# Side-chain chemistry at a nanobody interface with an anti-sigma factor

The surface of a β-sheet poses an awkward chemical problem for a binder. Charged, polar and aliphatic side chains lie close together, and any polar group that is covered needs a partner to replace the water it loses. The site considered here, formed by strands and adjoining loops of an anti-sigma factor from Actinomycetota, had this mixed character.

Target sequence: MISMVGAGSERDARASIELQPQDEAGNWPMQVLVRGLEPSRDRDDFYELWLTRDGRTIASCGRFIVAGGLTTVQLSVPYGLRRYDGWVVTRAGSDEILLTTS

Starting nanobody: QVQLQESGGGLVQAGGSLRLSCAASGSISSNNPMGWYRQAPGKEREFVAAIFALGGAEYADSVKGRFTISRDNAKNTVYLQMNSLKPEDTAVYYCAVLPINSPGKTYWGQGTQVTVSS

Backbone model:
Amino acid sequence: MISMVGAGSERDARASIELQPQDEAGNWPMQVLVRGLEPSRDRDDFYELWLTRDGRTIASCGRFIVAGGLTTVQLSVPYGLRRYDGWVVTRAGSDEILLTTS
Amino acid sequence: QVQLQESGGGLVQAGGSLRLSCAASGSISSNNPMGWYRQAPGKEREFVAAIFALGGAEYADSVKGRFTISRDNAKNTVYLQMNSLKPEDTAVYYCAVLPINSPGKTYWGQGTQVTVSS
């Protein structure tokens, strides 16, 4: 399980990722639980989970909408996860890192 | 339709233990995360713990090391073992099911009272 802590303007935000077994097609399913992020106003006000390497945002894991309280989302990625060293969450229209693995 | 039935609340002395249980029934997958929230009088409902389908657990900082969440997927039941209880843990504890990809659609139980006397 991967834990993420708030950064930048969202210090109290938290997220957790449970990686699931690789499926028959080679994808990595995962469940993401997010709390403490500002609720999305509409579908264009999404958040995005990214894989990082050497401090750079590299590959998208998918987008999600946040409501008040906890948000739970199922994502799936086709990437070899060993190529990356971290995870971040950003919001649409911004490069600000809101959540990061420490 | 999801129905949640909590049990195990009560009155306990500080330093004591309680175990909460919550059974989920209805048309909901055991693949969904489940969790516990609490609400003290005059305060907002706050996150306590959640557990993923494969057993990964997340805790609020205030309960780490004292509370343990677990689940039995065959029974669609989530448990909260509460040790080293403090008066500050006094609250109504709510069971929750957190449907995947359904923002804002948390299913709630009716709550069970936990009272920790000093």
């Amino acid at each position: 399980m991967i834990s993420m802590v708030g950064a930048g303007s969202e210090r109290d935000a938290r997220a957790s990722i449970e990686l699931q077994p690789q499926d028959e097609a080679g994808n990595w399913p995962m469940q993401v639980l997010v709390r403490g992020l500002e609720p999305s106003r509409d579908r264009d006000d999404f958040y995005e989970l990214w894989l990082t390497r050497d401090g750079r945002t590299i590959a998208s894991c998918g987008r999600f909408i946040v409501a008040g309280g906890l948000t739970t989302v199922q994502l799936s990625v086709p990437y070899g996860l060993r190529r990356y060293d971290g995870w971040v969450v950003t919001r649409a229209g911004s490069d600000e890192i809101l959540l990061t693995t420490s | 339709q999801v129905q949640l039935q909590e049990s195990g609340g009560g009155l306990v002395q500080a330093g004591g233990s309680l175990r909460l249980s919550c059974a989920a029934s209805g048309s909901i997958s055991s693949n969904n995360p489940m969790g516990w929230y609490r609400q003290a009088p005059g305060k907002e409902r706050e996150f306590v713990a959640a557990i993923f389908a494969l057993g990964g657990a997340e805790y609020a900082d205030s309960v780490k090391g004292r509370f343990t969440i677990s689940r039995d997927n065959a029974k669609n039941t989530v448990y909260l073992q509460m040790n080293s209880l403090k008066p500050e843990d006094t609250a109504v504890y709510y069971c929750a099911v957190l449907p995947i990809n359904s923002p804002g659609k948390t299913y709630w139980g009716q709550g069970t009272q936990v009272t920790v006397s000093s």

All structures and outcomes were computed, and none was measured. Residues are numbered sequentially along each chain, without an antibody numbering scheme. Every mutation was made in the nanobody and judged against the baseline, the best design up to that step.

## 1. F52Y in CDR2

F52 lay against target residues M1, S16, E18, Q31 and L33. With F52Y on the binder, predicted binding fell relative to the starting design, which remained the baseline. Tyrosine kept these neighbours and added hydrogen bonds to target S16 and the L33 backbone, while binder Y37 lost touch with target L70. The new bonds may not have repaid the cost of stripping water from a hydroxyl group.

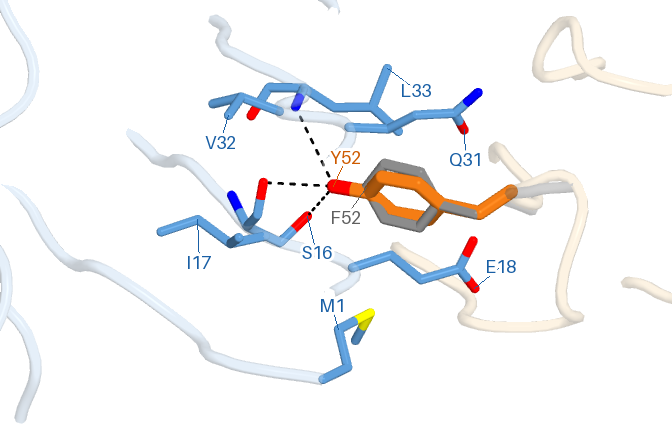
F52Y is shown with target S16, E18, Q31 and L33, with the old side chain in gray, the new one in orange and the target's residues in blue. Each close-up shows one of several predicted models, with close polar atoms joined by dashes; the text goes by what most predictions agree on, which may be fewer bonds.

## 2. E58D in CDR2

E58 formed a hydrogen bond to target S16 and a salt bridge with target R35. In the prediction, E58D appeared favorable to binding, and it entered the baseline. Aspartate retained the salt bridge and rested against S16. Being one methylene shorter, it plausibly achieved the same charge pairing with less flexibility to give up.

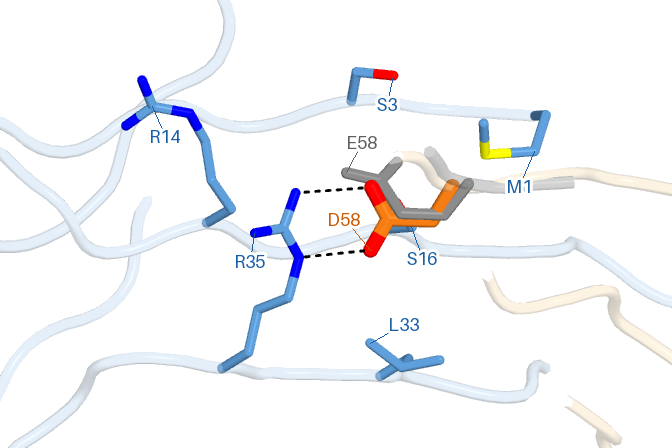
E58D is shown with target R14, S16, L33 and R35.

## 3. G56P/P99F in CDR2 and CDR3

G56 and P99 made backbone hydrogen bonds to target E18 and T72, respectively. The computed effect of G56P/P99F on binding was a large reduction, and the pair was discarded. No reliable bound arrangement emerged. Proline lacks the amide hydrogen that glycine can offer a carboxylate, and replacing P99 could have loosened CDR3, but the two effects could not be separated.

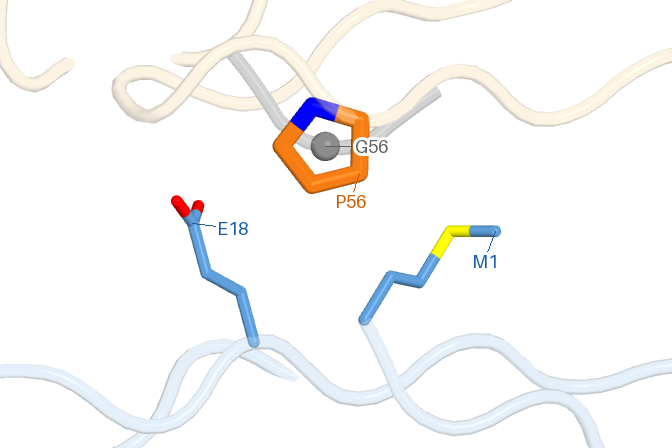
G56P is shown with target M1 and E18.

## 4. P33R/S102R in CDR1 and CDR3

P33 only grazed target Q31 and T72, and S102 was similarly marginal to T72. In silico, P33R/S102R lowered the expected affinity sharply, leaving the baseline unchanged. The variant could not be placed on the target with confidence. Either arginine may have been too long, or too costly to desolvate, beside these uncharged residues.

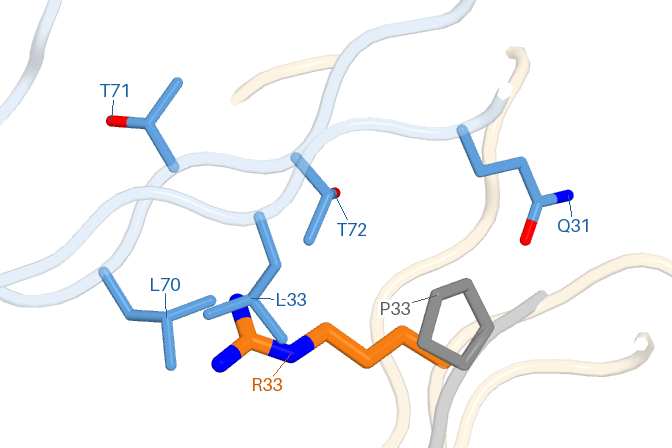
P33R is shown with target Q31, L33 and T72, with the variant laid onto the earlier design's pose.

## 5. P33I in CDR1

P33I replaced the same proline, with its slight contact to target Q31 and T72. Predicted binding rose, and the mutation was carried forward alongside E58D. Isoleucine settled against both residues, and binder A53 gained a backbone hydrogen bond to Q31. A branched hydrocarbon probably filled space that proline had left open, without burying a charge.

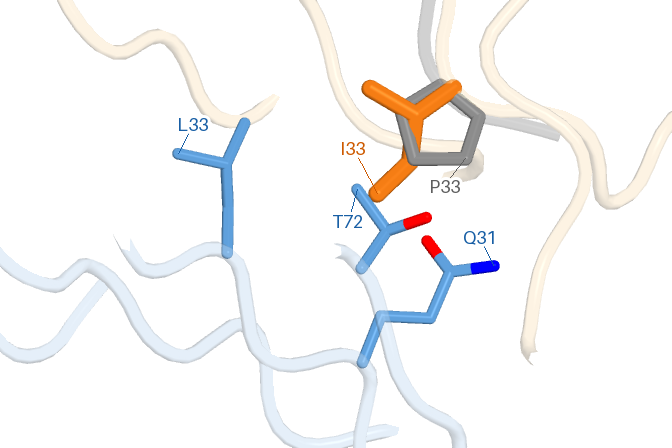
P33I is shown with target Q31, L33 and T72.

## 6. A53S in CDR2

A53 hydrogen-bonded through its backbone to target E18 and Q31. Placed in the baseline, A53S seemed unfavorable to modelled binding and was not kept. Serine added a side-chain bond to target Q31, but the backbone bond to E18 disappeared, as did that from binder N31 to Q31. The hydroxyl may have competed for a glutamine that was already well paired.

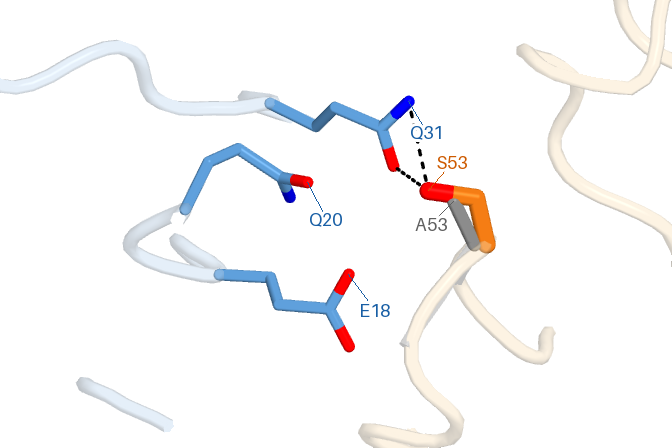
A53S is shown with target E18, Q20 and Q31.

## 7. A53T in CDR2

A53T put a branched alcohol in place of the alanine whose backbone engaged target E18 and Q31. Its predicted effect on binding was a reduction, so alanine stayed. Threonine bonded to Q31 as serine had, with the same backbone bonds lost. Binder F52 reached target V32, but binder I33 parted from Q31. The parallel suggested that the shared hydroxyl disturbed the arrangement around Q31.

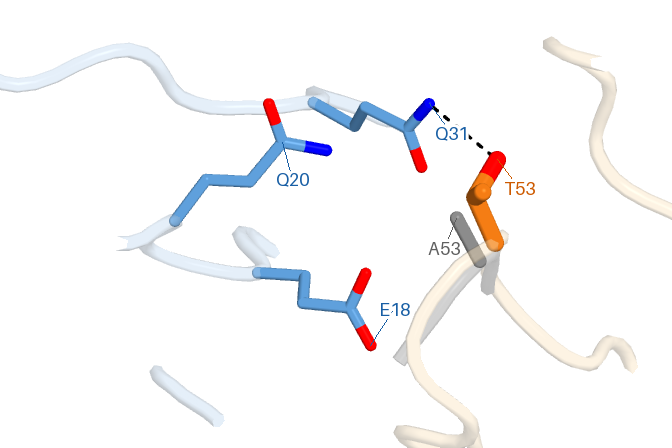
A53T is shown with target E18, Q20 and Q31.

## 8. A53S/A57T in CDR2

This step changed A53, with its backbone bonds to target E18 and Q31, together with A57, which merely brushed target M1. A53S/A57T was computed to lower affinity and was set aside. T57 remained peripheral, and S53 kept both backbone bonds while adding its own to Q31. However, binder N31 lost its backbone bond to Q31, binder I33 left Q31, and binder F47 left target L70. Since the E18 bond survived, disruption at Q31 was the likelier common thread among the hydroxyl variants.

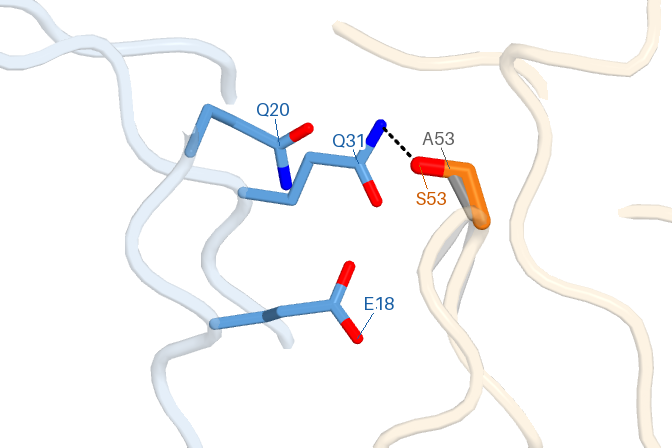
A53S is shown with target E18, Q20 and Q31.

## 9. F52Y/L98F in CDR2 and CDR3

F52 covered target M1, S16, E18, Q31 and L33, while L98 rested on target L70 and T72. With F52Y/L98F on the binder, predicted binding dropped far below the baseline, and neither mutation was retained. The computation gave no trustworthy complex. F52Y had already been unfavorable alone, and a rigid ring at 98 may have added crowding, although L98F was never examined separately.

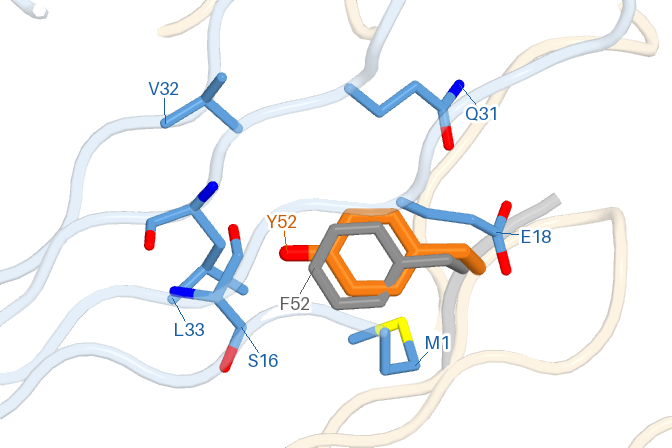
F52Y is shown with target S16, E18, Q31 and L33, with the variant superimposed on the earlier design's pose.

## 10. I100T/N101I in CDR3

I100 contacted target Q31 and Q74. N101 lay against Q74, bonded to its backbone and paired backbone to backbone with target T72. I100T/N101I seemed inconsequential for predicted binding, and the baseline stood. T100 made only light contact, I101 kept the packing against Q74 without the hydrogen bonds, and binder A53 lost its bond to Q31. Binder S102, however, took over the backbone pairing with T72 and met target T71, which may have offset the losses.

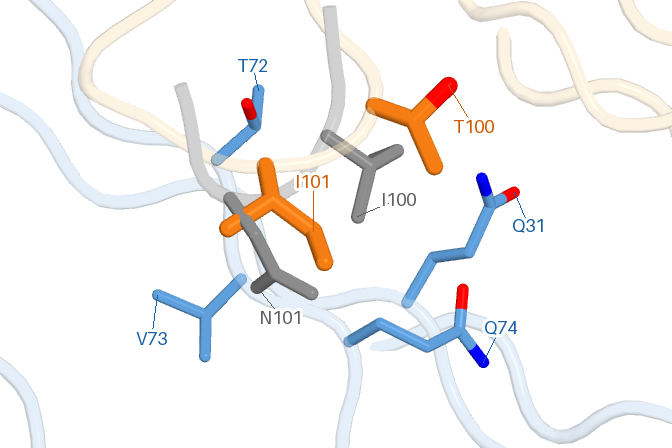
I100T/N101I is shown with target Q31, T72, V73 and Q74.

## 11. N31S/N101Q in CDR1 and CDR3

Binder N31 bonded to target Q31 through both backbone and side chain, while N101 engaged target T72 and Q74. The modelled effect of N31S/N101Q on binding was an improvement, and both mutations joined the baseline.

S31 kept only the backbone bond. Q101 gave up the pairing with T72 but still bonded to the Q74 backbone and now lay against target V73. Binder S102 met target T71, and binder F47 and D58 reached target L33, while binder I33 and I100 withdrew from T72 and Q74, respectively. The longer amide may have let CDR3 sit better along the strand, though this step alone could not apportion credit.

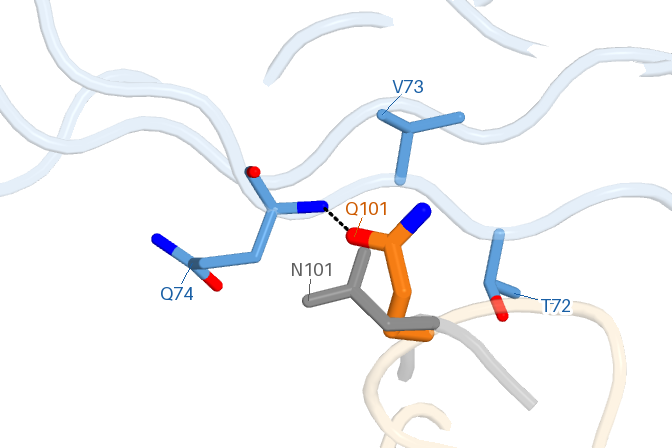
N101Q is shown with target T72, V73 and Q74.

## 12. S31N in CDR1

S31N restored asparagine where serine made a backbone bond to target Q31. In silico, the expected affinity was essentially unaltered, and serine was retained. Asparagine kept that bond and added one to target Q20, while binder F47 and D58 lost contact with target L33. Because this variant still carried Q101, it pointed to N101Q as the main source of the preceding gain.

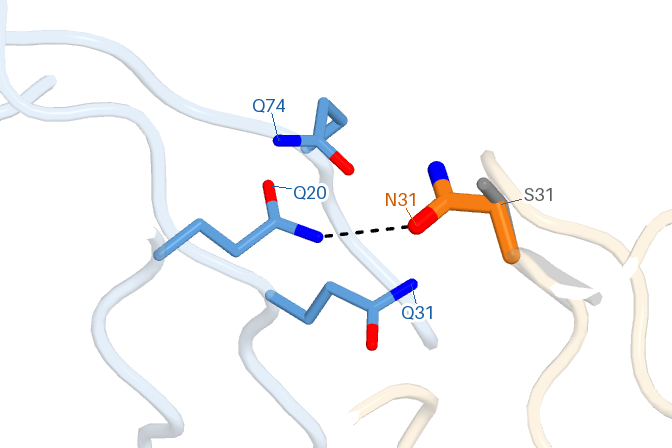
S31N is shown with target Q20, Q31 and Q74.

## 13. S102N in CDR3

S102 touched target T71 and hydrogen-bonded to both the backbone and side chain of target T72. With S102N on the binder, predicted binding stayed level, and the baseline was kept. Asparagine instead contacted target F64 and V73 and bonded to the backbone of target I65. Binder I33 regained T72, whereas binder Q101 left V73 and binder F47 and D58 left target L33. One set of polar contacts apparently substituted for another of similar worth.

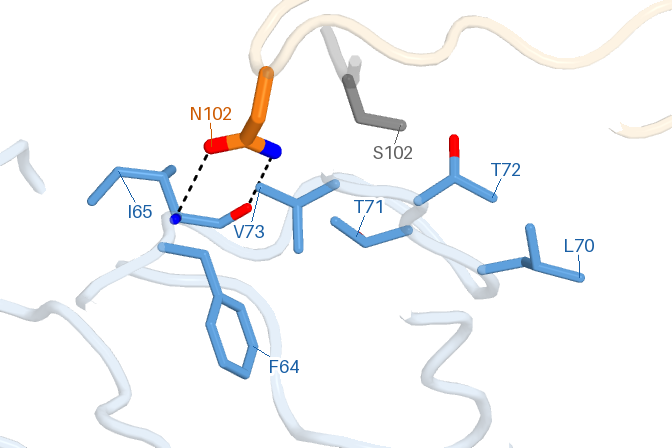
S102N is shown with target F64, I65, T71, T72 and V73.

## 14. G55N/G56V in CDR2

Both glycines made backbone hydrogen bonds to target E18. G55N/G56V appeared strongly unfavorable to computed binding and was rejected. V56 kept its bond and pressed against target M1 and E18, but N55 was left in only faint contact with E18. Further away, binder Y59 lost a backbone bond to target R35, and binder F47 and D58 separated from target L70 and L33, respectively. Glycine permits backbone angles that most residues resist, so either replacement may have distorted the turn around the carboxylate.

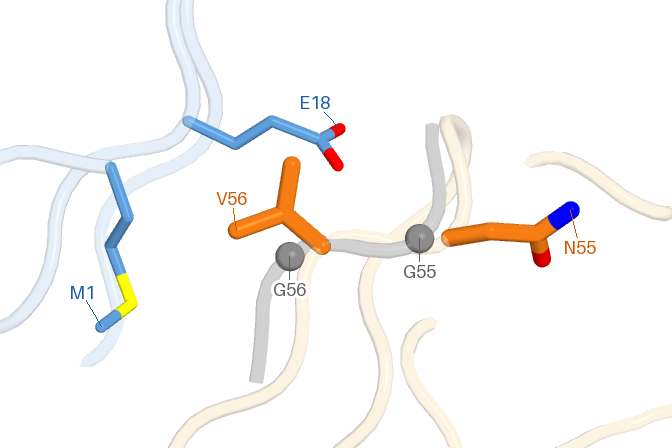
G55N/G56V is shown with target M1 and E18.

## 15. A53K/P99S in CDR2 and CDR3

The backbone of A53 bonded to target E18 and Q31, and that of P99 to target T72. The predicted effect of A53K/P99S on binding was a large reduction, and the baseline was unchanged. Those bonds all survived, and lysine formed no salt bridge with E18. Binder I33 and I100 gained contact with T72 and Q31, respectively, but binder Q101 lost target V73 and Q74, and binder S102 lost target T71. An unpaired charge or a slackened CDR3 could have been responsible, though the contacts did not fully explain so large a fall.

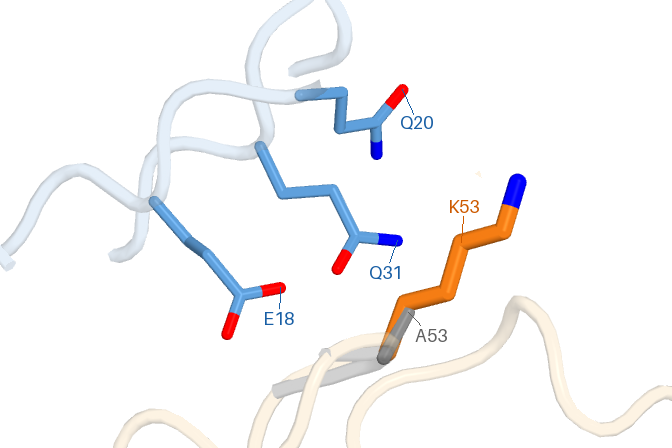
A53K is shown with target E18, Q20 and Q31.

## 16. G56S/D58Y in CDR2

G56 bonded through its backbone to target E18. D58 bonded to target S16, touched target L33 and formed the salt bridge with target R35. In silico, G56S/D58Y left the expected affinity about the same, and it was not adopted.

S56 preserved the backbone bond, added a side-chain bond to E18 and contacted target M1. Y58 lay against L33 and R35 without the charge pairing, while binder F47 lost both of those residues and binder Y59 lost its bond to R35. Elsewhere, binder I100 gained a backbone pairing with target Q74. The new contacts may have balanced the losses, which suggested that the salt bridge was replaceable in this combination.

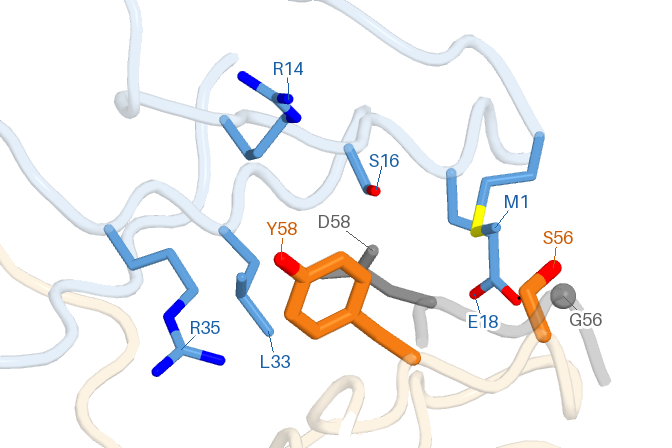
G56S/D58Y is shown with target M1, S16, E18, L33 and R35.

## What the predictions favored at this site

The best design was that of step 11, carrying N31S/P33I/E58D/N101Q. It was predicted to bind far better than the starting nanobody, with a confidently modelled interface.

Final nanobody: QVQLQESGGGLVQAGGSLRLSCAASGSISSSNIMGWYRQAPGKEREFVAAIFALGGADYADSVKGRFTISRDNAKNTVYLQMNSLKPEDTAVYYCAVLPIQSPGKTYWGQGTQVTVSS

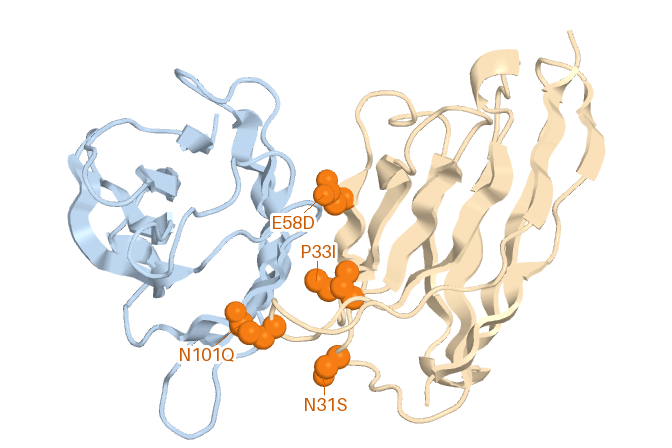
The whole final complex is shown with the target in pale blue, the binder in pale orange and the side chains that differ from the start as orange spheres.

The predictions favored a binder that met this target's polar groups largely with backbone and reserved hydrophobic side chains for packing. In CDR2, the backbone of residues 53 to 56 held target E18, with alanine preferred at 53 and glycine at 55 and 56, although serine at 56 was tolerated alongside Y58. Phenylalanine was favored at 52, over target M1, S16, E18, Q31 and L33, and isoleucine at 33, against target Q31. Aspartate was preferred to glutamate at 58, opposite target R35, and binder D61 paired with target R14. Binder Y37, F47 and L98 covered target L70, though only L98 was varied, and never alone.

Along target T71 to Q74, the predictions favored glutamine at binder position 101 and accepted a small polar residue, serine or asparagine, at 102, as they did at 31 in CDR1. They disfavored a hydroxyl at 52 or 53, even when it made new hydrogen bonds. The steepest predicted losses came from paired mutations that introduced long cationic side chains, replaced P99, put proline or valine into the glycine turn, or enlarged both F52 and L98. Those combinations were the ones to avoid, although the share of each mutation remained unresolved.